Side-chain substitutions in a nanobody directed at a fibronectin type-III domain

A tyrosine stands out among the strand residues on one face of the target, a fibronectin type-III domain-containing protein from an Acidobacteriota bacterium. The binder is a nanobody of 117 residues, with three variable loops, CDR1 to CDR3, set on a supporting framework.

Target sequence: MSRVDQGKSGELLVKVTPVQRARHYEIRYGALGTGGTPATTFGSTAIASAQKAASVDNLTPGTTYTFQVRAYGKLGFTEWSNPVQRMCI

Starting nanobody: QVQLAESGGGLVQPGGSLRLSCSASGGSSNFYHVGWYRQAPGKQRELVASIFSVEKDDTNYADSVKGRFTISRDNVEKRVYLEMNNLKPEDTAVYYCNAVGNGADYWGQGTQVTVSS

Predicted starting complex, target first:
């Protein structure tokens, strides 16, 4: 599981909970649609370590984003985490 | 849209070698993860080899193929290769190319590798 904090305007900070023996992590994120409908298009970024929060920038202030994380290890990727939503300011 | 195509599979004797190739076409090609998976009949798909490229390349191999298989990529030609040496009957499977990026997973249709005398 992860949490999402506000960074600079247009930036959200994703703190990933470390997974033992993970080699790296993938974060995907998507803007919710009108009326809070599920995201249909996702951006993604990858990080080598869960030590620091990952910065996701160039987001639209006032828009709510959904975030999911998966870890990559010896056997491949885990399943995506439960989503976390946060409005970017 | 991104499309992945595998080639290079075939029938080979034990101890032989094959080189699989995977090409990507269409769309953006900013993949930070590329790899090969395989699935034998009646078994779950398993990771064979992968390259993760964010800060530096990190190569991962299944224990069963270490020292025999080598993954590589050519960013100019947008190709991923799997060199398979000293092939064994247990390597028989459909091999799938995988690429991850742009918020999505991409998979090829698979190429059959059969190791049999």
């Amino acid at each position: 599981m992860s949490r999402v904090d506000q960074g600079k305007s247009g930036e959200l900070l994703v703190k990933v909970t470390p997974v033992q023996r993970a080699r790296h992590y993938e974060i995907r994120y998507g803007a919710l649609g009108t009326g809070g409908t599920p995201a249909t298009t996702f951006g993604s970024t990858a990080i080598a370590s869960a030590q620091k929060a990952a910065s996701v920038d160039n987001l639209t202030p006032g828009t709510t984003y959904t975030f999911q994380v998966r870890a990559y290890g010896k056997l491949g990727f885990t399943e995506w985490s439960n989503p976390v939503q946060r409005m970017c300011i | 849209q991104v499309q992945l195509a595998e080639s290079g599979g075939g029938l080979v004797q034990p101890g032989g070698s094959l080189r699989l190739s995977c090409s990507a076409s269409g769309g953006s090609s900013n993949f930070y993860h590329v790899g090969w998976y395989r699935q034998a009949p009646g078994k779950q798909r398993e990771l064979v080899a992968s390259i993760f490229s964010v800060e530096k390349d990190d190569t991962n191999y299944a224990d069963s193929v270490k020292g025999r298989f080598t993954i590589s990529r050519d960013n100019v030609e947008k190709r991923v290769y799997l060199e398979m040496n000293n092939l064994k009957p247990e390597d028989t499977a459909v091999y799938y190319c995988n690429a991850v990026g742009n918020g999505a997973d991409y998979w090829g249709q698979g190429t059959q590798v059969t190791v049999s005398s």

All structures and binding effects described here come from computation, not measurement. Each step makes one substitution in the reference, meaning the best design so far. Residues are numbered sequentially along each chain, not by an antibody convention.

1. D58Y replaces an aspartate in CDR2, whose contacts are unknown because the starting design cannot be placed reliably on the target. After this substitution, the predicted affinity is lower, and the reference stays. The variant's placement is also uncertain, so no contact explains the loss.

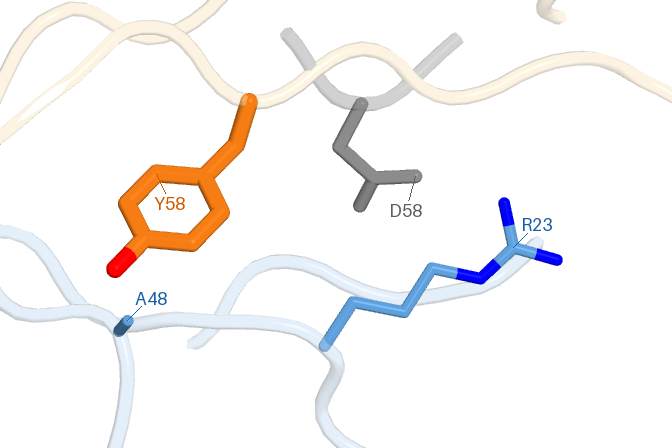
D58Y, with the old side chain in gray, the new one in orange, and target residues Arg23 and Ala48 in blue. The close-ups each come from a single predicted structure, whose polar contacts are dashed; some don't hold up in repeat predictions, and the text doesn't count them.

2. Y32H puts a smaller ring in place of a CDR1 tyrosine, which likewise has no assignable partners. In essence, it leaves predicted binding where it was, and Tyr32 is retained. His32 rests against target Ala46, but this contact brings no evident advantage.

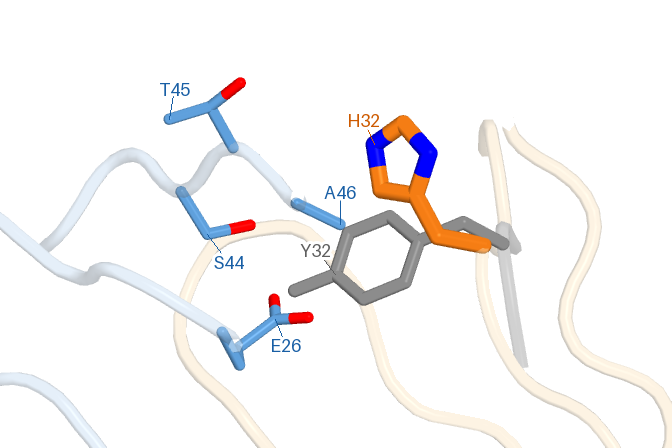
Y32H, shown with target Glu26, Ser44, Thr45 and Ala46.

3. F52M exchanges a CDR2 phenylalanine, again without defined contacts, for methionine. The computed result is an improvement on the reference, and the substitution is carried forward. Met52 lies against target His24, Tyr72 and Phe77 in a complex that can now be interpreted. A flexible, nonpolar chain probably fits among these three rings more readily than a rigid phenyl group does.

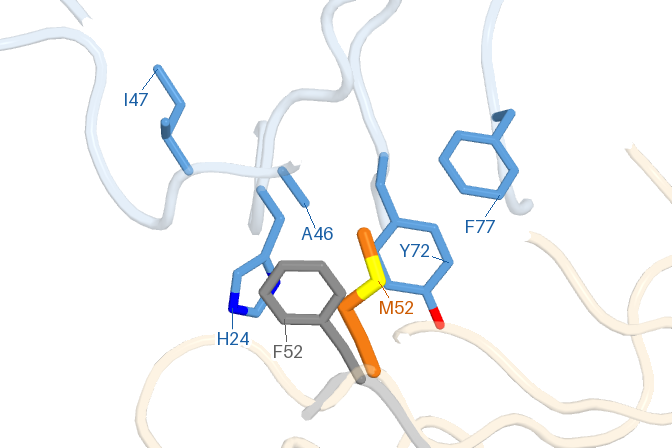
F52M, shown with target His24, Ala46, Ile47, Tyr72 and Phe77.

4. V100I adds a carbon to a CDR3 valine that only grazes target Glu26, Arg70 and Phe77. This variant is predicted to bind far worse and is set aside. It has no dependable placement on the target. The valine's light contacts may conceal a space too tight for a larger branched side chain.

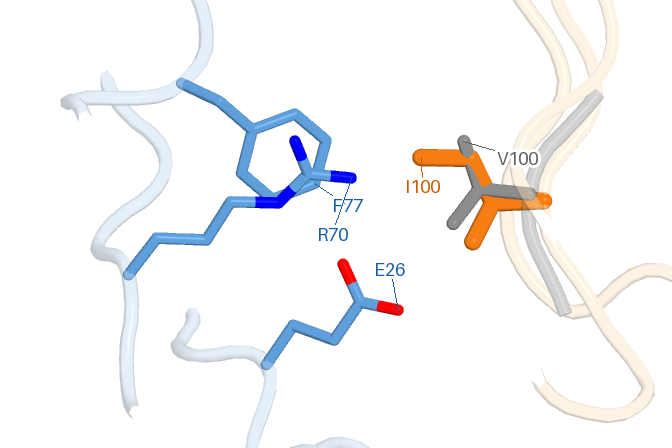
V100I beside target Glu26, Arg70 and Phe77.

5. G101A adds a methyl group to a CDR3 glycine in marginal contact with target Ser44. With alanine here, the modelled affinity is lower, so Gly101 remains. The arrangement of the complex becomes uncertain; possibly the loop needs the small size or backbone freedom of glycine.

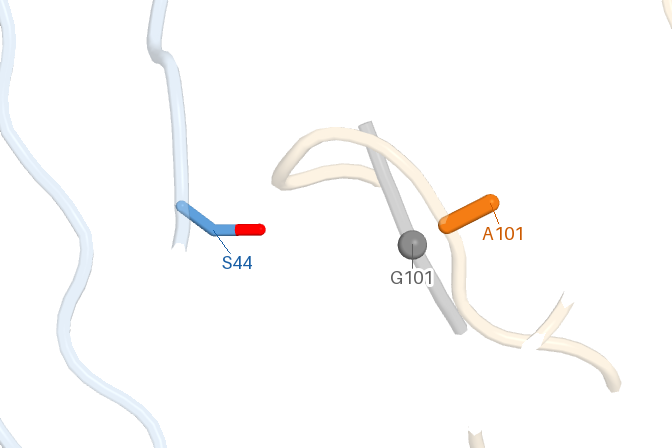
G101A beside target Ser44.

6. V100N introduces a polar amide where valine lightly meets target Glu26, Arg70 and Phe77. The substitution pushes predicted binding downward and is dropped. No new contacts can be assigned with confidence. Taken with the isoleucine result, this suggests that the position suits a side chain both compact and nonpolar.

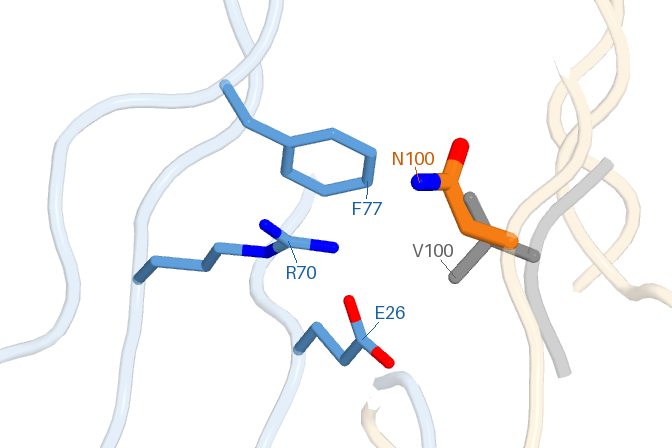
V100N beside target Glu26, Arg70 and Phe77.

7. D58V removes an aspartate that, in the present reference, forms a salt bridge with target Arg23 and both hydrogen-bonds to and leans on target His24. The prediction is a large regression from the reference, which keeps Asp58. The variant lacks a well-defined binding mode. Neither valine nor the earlier tyrosine supplies a negative charge for Arg23, a plausible common cause of their losses.

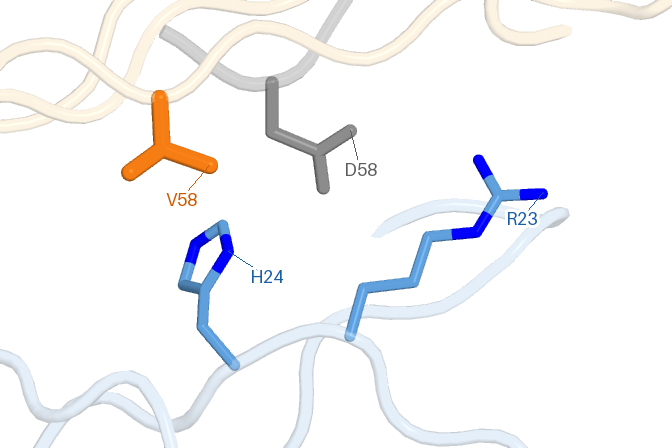
D58V, shown with target Arg23 and His24.

8. D105E lengthens a CDR3 aspartate that forms a salt bridge with target Arg70 but also lies near the negative charge of target Glu26. For this variant, the interface is expected to bind better, and it becomes the reference. Glu105 keeps the salt bridge without the close approach to Glu26, while binder Tyr32 gains packing against target Ser44. The extra methylene probably lets the acid reach its partner with less repulsion.

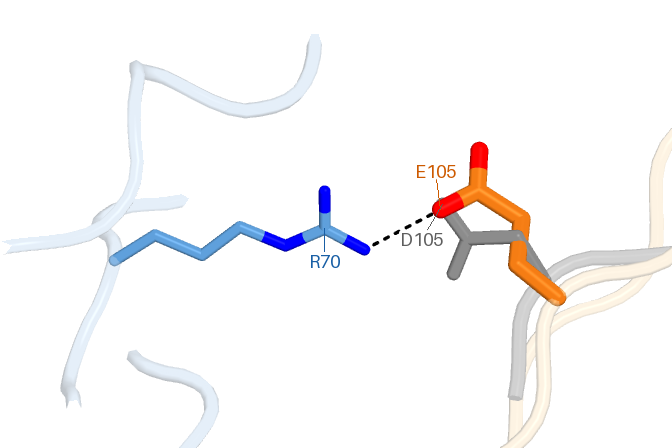
D105E, shown with target Arg70.

9. G103I places a branched side chain on a CDR3 glycine whose backbone hydrogen-bonds to target Ser44. After the substitution, the computed affinity is far lower, and glycine is kept. Ile103 loses that bond and merely brushes target Phe42 and Ser44. The backbones of binder Gly101 and Asn102 bond to Ser44 instead, and binder Tyr32 no longer packs against it. The added bulk appears to force a less favorable loop arrangement.

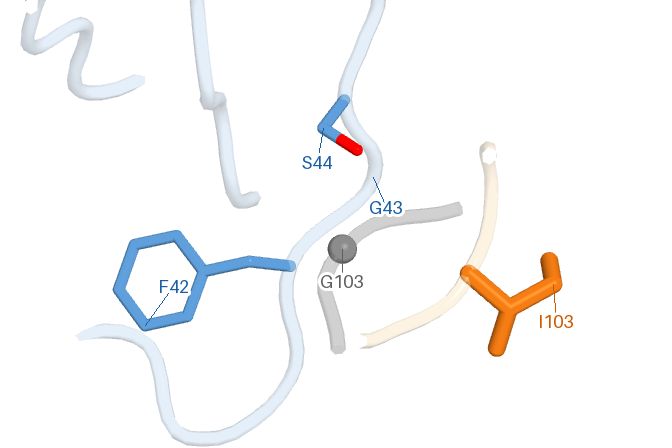
G103I beside target Phe42, Gly43 and Ser44.

10. Y32L replaces the CDR1 tyrosine, which now hydrogen-bonds to target Glu26 and Ser44 and lies across both, along with Thr45 and Ala46. Leucine drives predicted binding sharply downward and is not adopted. The nanobody can no longer be positioned reliably. Leucine has neither a flat ring nor a polar group, and this stretch of strand probably calls for both. Histidine offers both, which may explain its neutral result in the starting design.

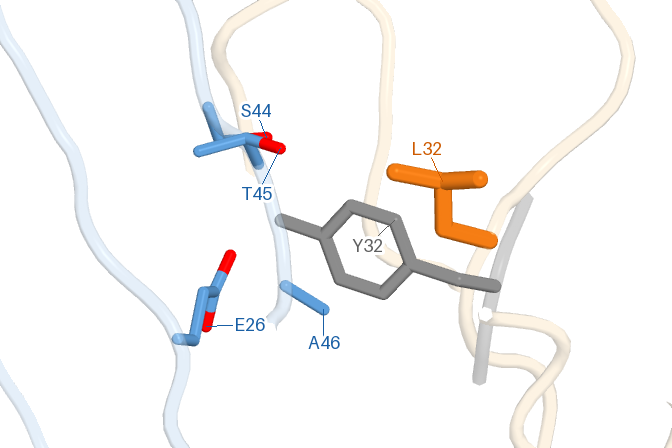
Y32L, shown with target Glu26, Ser44, Thr45 and Ala46.

11. S50G removes the side chain of a CDR2 serine that hydrogen-bonds to target Tyr72. The modelled outcome is an improvement on the reference, and Gly50 is carried forward. The glycine itself scarcely reaches Tyr72, but in the binder framework Leu47 now packs against target Tyr72 and Gly76, and Asn60 against Tyr72. Binder Asn60 and Tyr61 give up their hydrogen bonds to target Lys74. The vacated space may let the framework settle around the target tyrosine, outweighing the lost bonds.

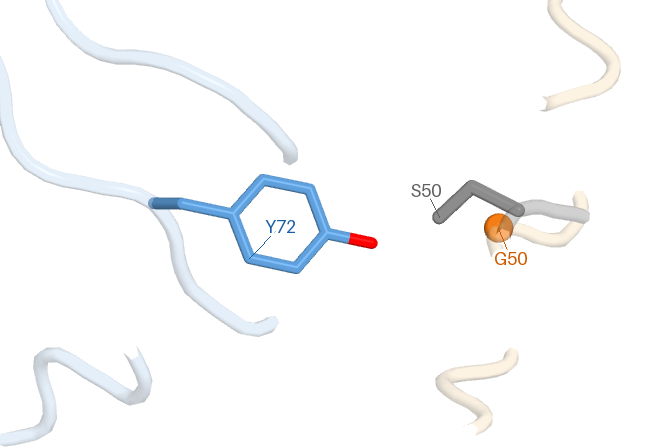
S50G beside target Tyr72.

12. Y32W enlarges the binder ring that covers target Glu26, Ser44, Thr45 and Ala46 and hydrogen-bonds to the first two. This variant is predicted to bind worse, leaving the reference unchanged. Trp32 covers the same residues but makes neither hydrogen bond, and binder Leu47 loses its packing against target Tyr72 and Gly76. An aromatic surface seems to supply only part of what tyrosine contributes.

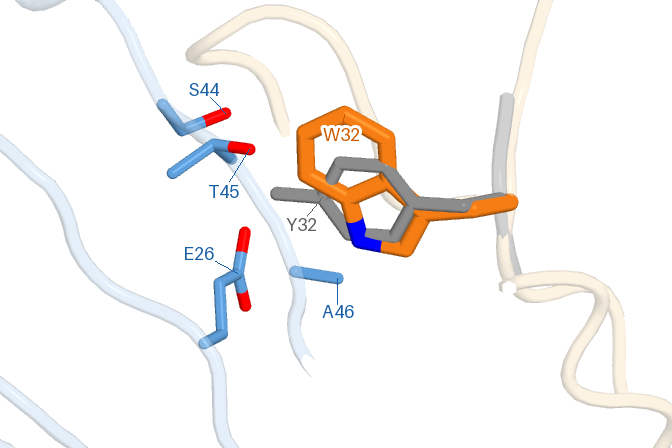
Y32W, shown with target Glu26, Ser44, Thr45 and Ala46.

13. M52R puts a positive charge where methionine sits against target His24, Tyr72 and Phe77. After this substitution, the expected affinity is much lower, and Met52 stays. No trustworthy placement emerges. Burying a charge among these rings is probably costly, and nearby target Arg23 may add repulsion.

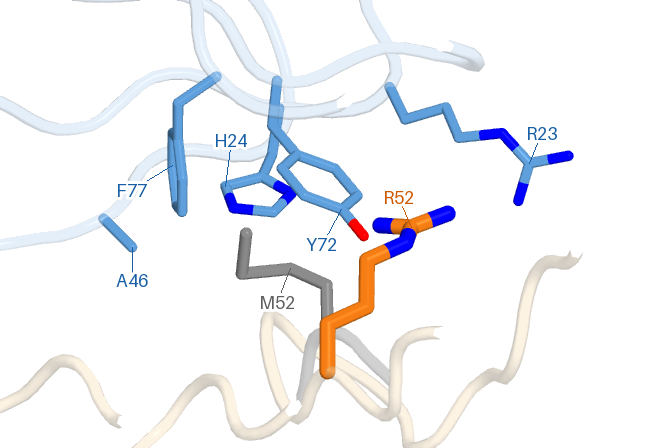
M52R, shown with target Arg23, His24, Ala46, Tyr72 and Phe77.

14. M52E brings a negative charge to the same contact with target His24, Tyr72 and Phe77. It sends computed binding steeply downward and is discarded. Glu52 forms a salt bridge with target Arg23 and packs against it and His24, leaving Tyr72 and Phe77. Binder Val54 and Glu55 gain contact with target Ala48, but packing is lost between binder Tyr32 and target Ser44 and Thr45, and between binder Asp58 and target His24. The new ion pair apparently cannot repay the lost nonpolar contact.

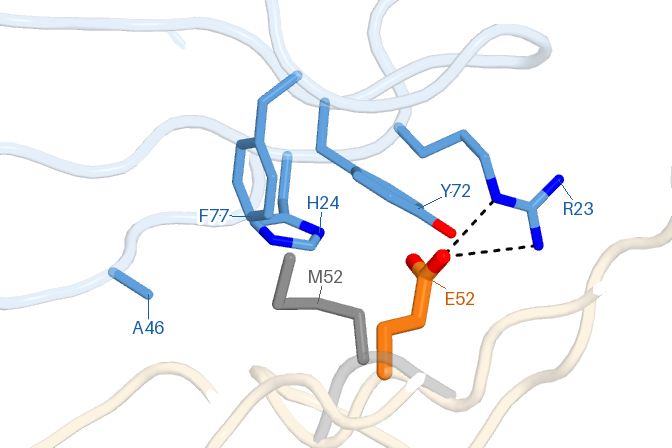
M52E, shown with target Arg23, His24, Ala46, Tyr72 and Phe77.

15. G103L substitutes leucine for the glycine whose backbone bonds to target Ser44. The predicted result is a regression from the reference, so Gly103 remains. Leu103 only skims target Phe42, and backbone bonding to Ser44 again passes to binder Gly101 and Asn102. Binder Tyr32 loses packing against Ser44, as do binder Leu47 and Asn60 against target Tyr72, although Asn60 regains its bond to the backbone of target Lys74. As with isoleucine, a bulky side chain seems to displace the loop.

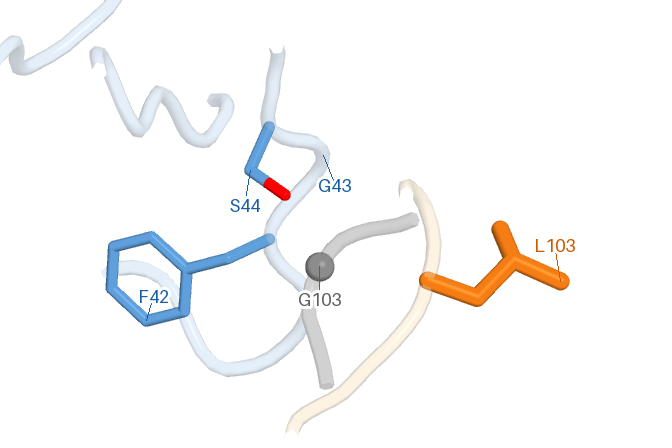
G103L beside target Phe42, Gly43 and Ser44.

16. H33F replaces a CDR1 histidine that rests against target Tyr72 and Phe77. For this variant, the modelled interface binds better, and it becomes the reference. Phe33 keeps both partners, and its less polar ring probably suits them more closely. Binder Asn60 and Tyr61 recover their hydrogen bonds to target Lys74, while the framework packing gained with S50G disappears, so that packing is apparently not essential.

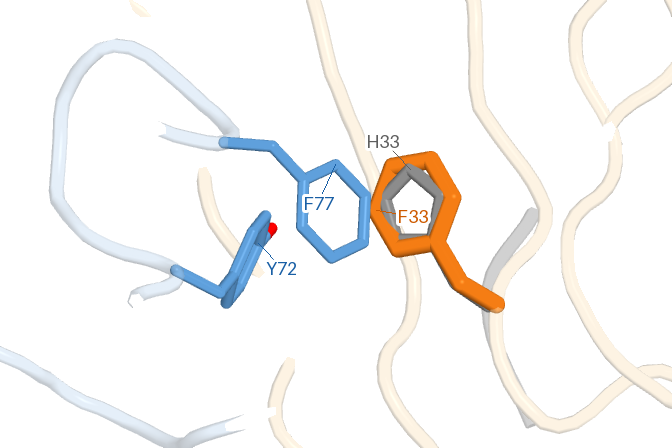
H33F beside target Tyr72 and Phe77.

The best design overall combines H33F, S50G, F52M and D105E. It is predicted to bind far better than the starting nanobody, and its interface is modelled with confidence.

Final nanobody: QVQLAESGGGLVQPGGSLRLSCSASGGSSNFYFVGWYRQAPGKQRELVAGIMSVEKDDTNYADSVKGRFTISRDNVEKRVYLEMNNLKPEDTAVYYCNAVGNGAEYWGQGTQVTVSS

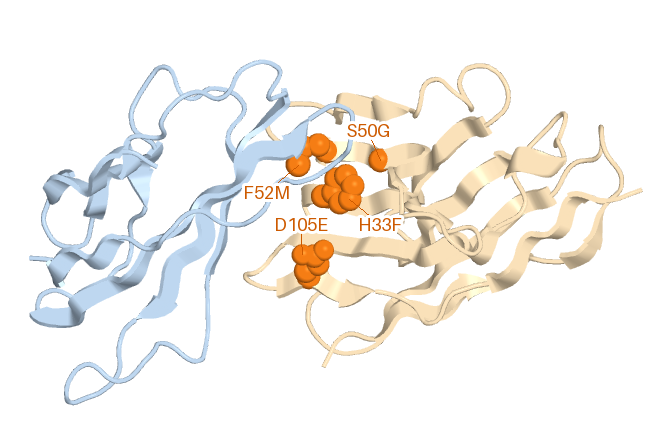
The whole final complex, with the target in pale blue, the binder in pale orange, and the side chains that differ from the start as orange spheres.

The predictions favor a binder that covers target Tyr72 and Phe77 with well-fitted nonpolar side chains: phenylalanine at 33, a flexible methionine at 52 that also reaches target His24, and a compact valine at 100 against Phe77. Glycine is preferred to serine at binder position 50. Along target Ser44 to Ala46, they favor tyrosine at 32, for both its ring and its hydrogen bonds, and glycines at 101 and 103, which probably let the CDR3 backbone approach Ser44.

Around this core, the modelled interface pairs binder acids with the target's basic residues: Asp58 with Arg23, Glu105 with Arg70, and the untested framework residue Asp63 with Lys74. The predictions argue against either charge at binder position 52, loss of the acid at 58, a larger or polar residue at 100, leucine or tryptophan at 32, and added bulk at 101 or 103.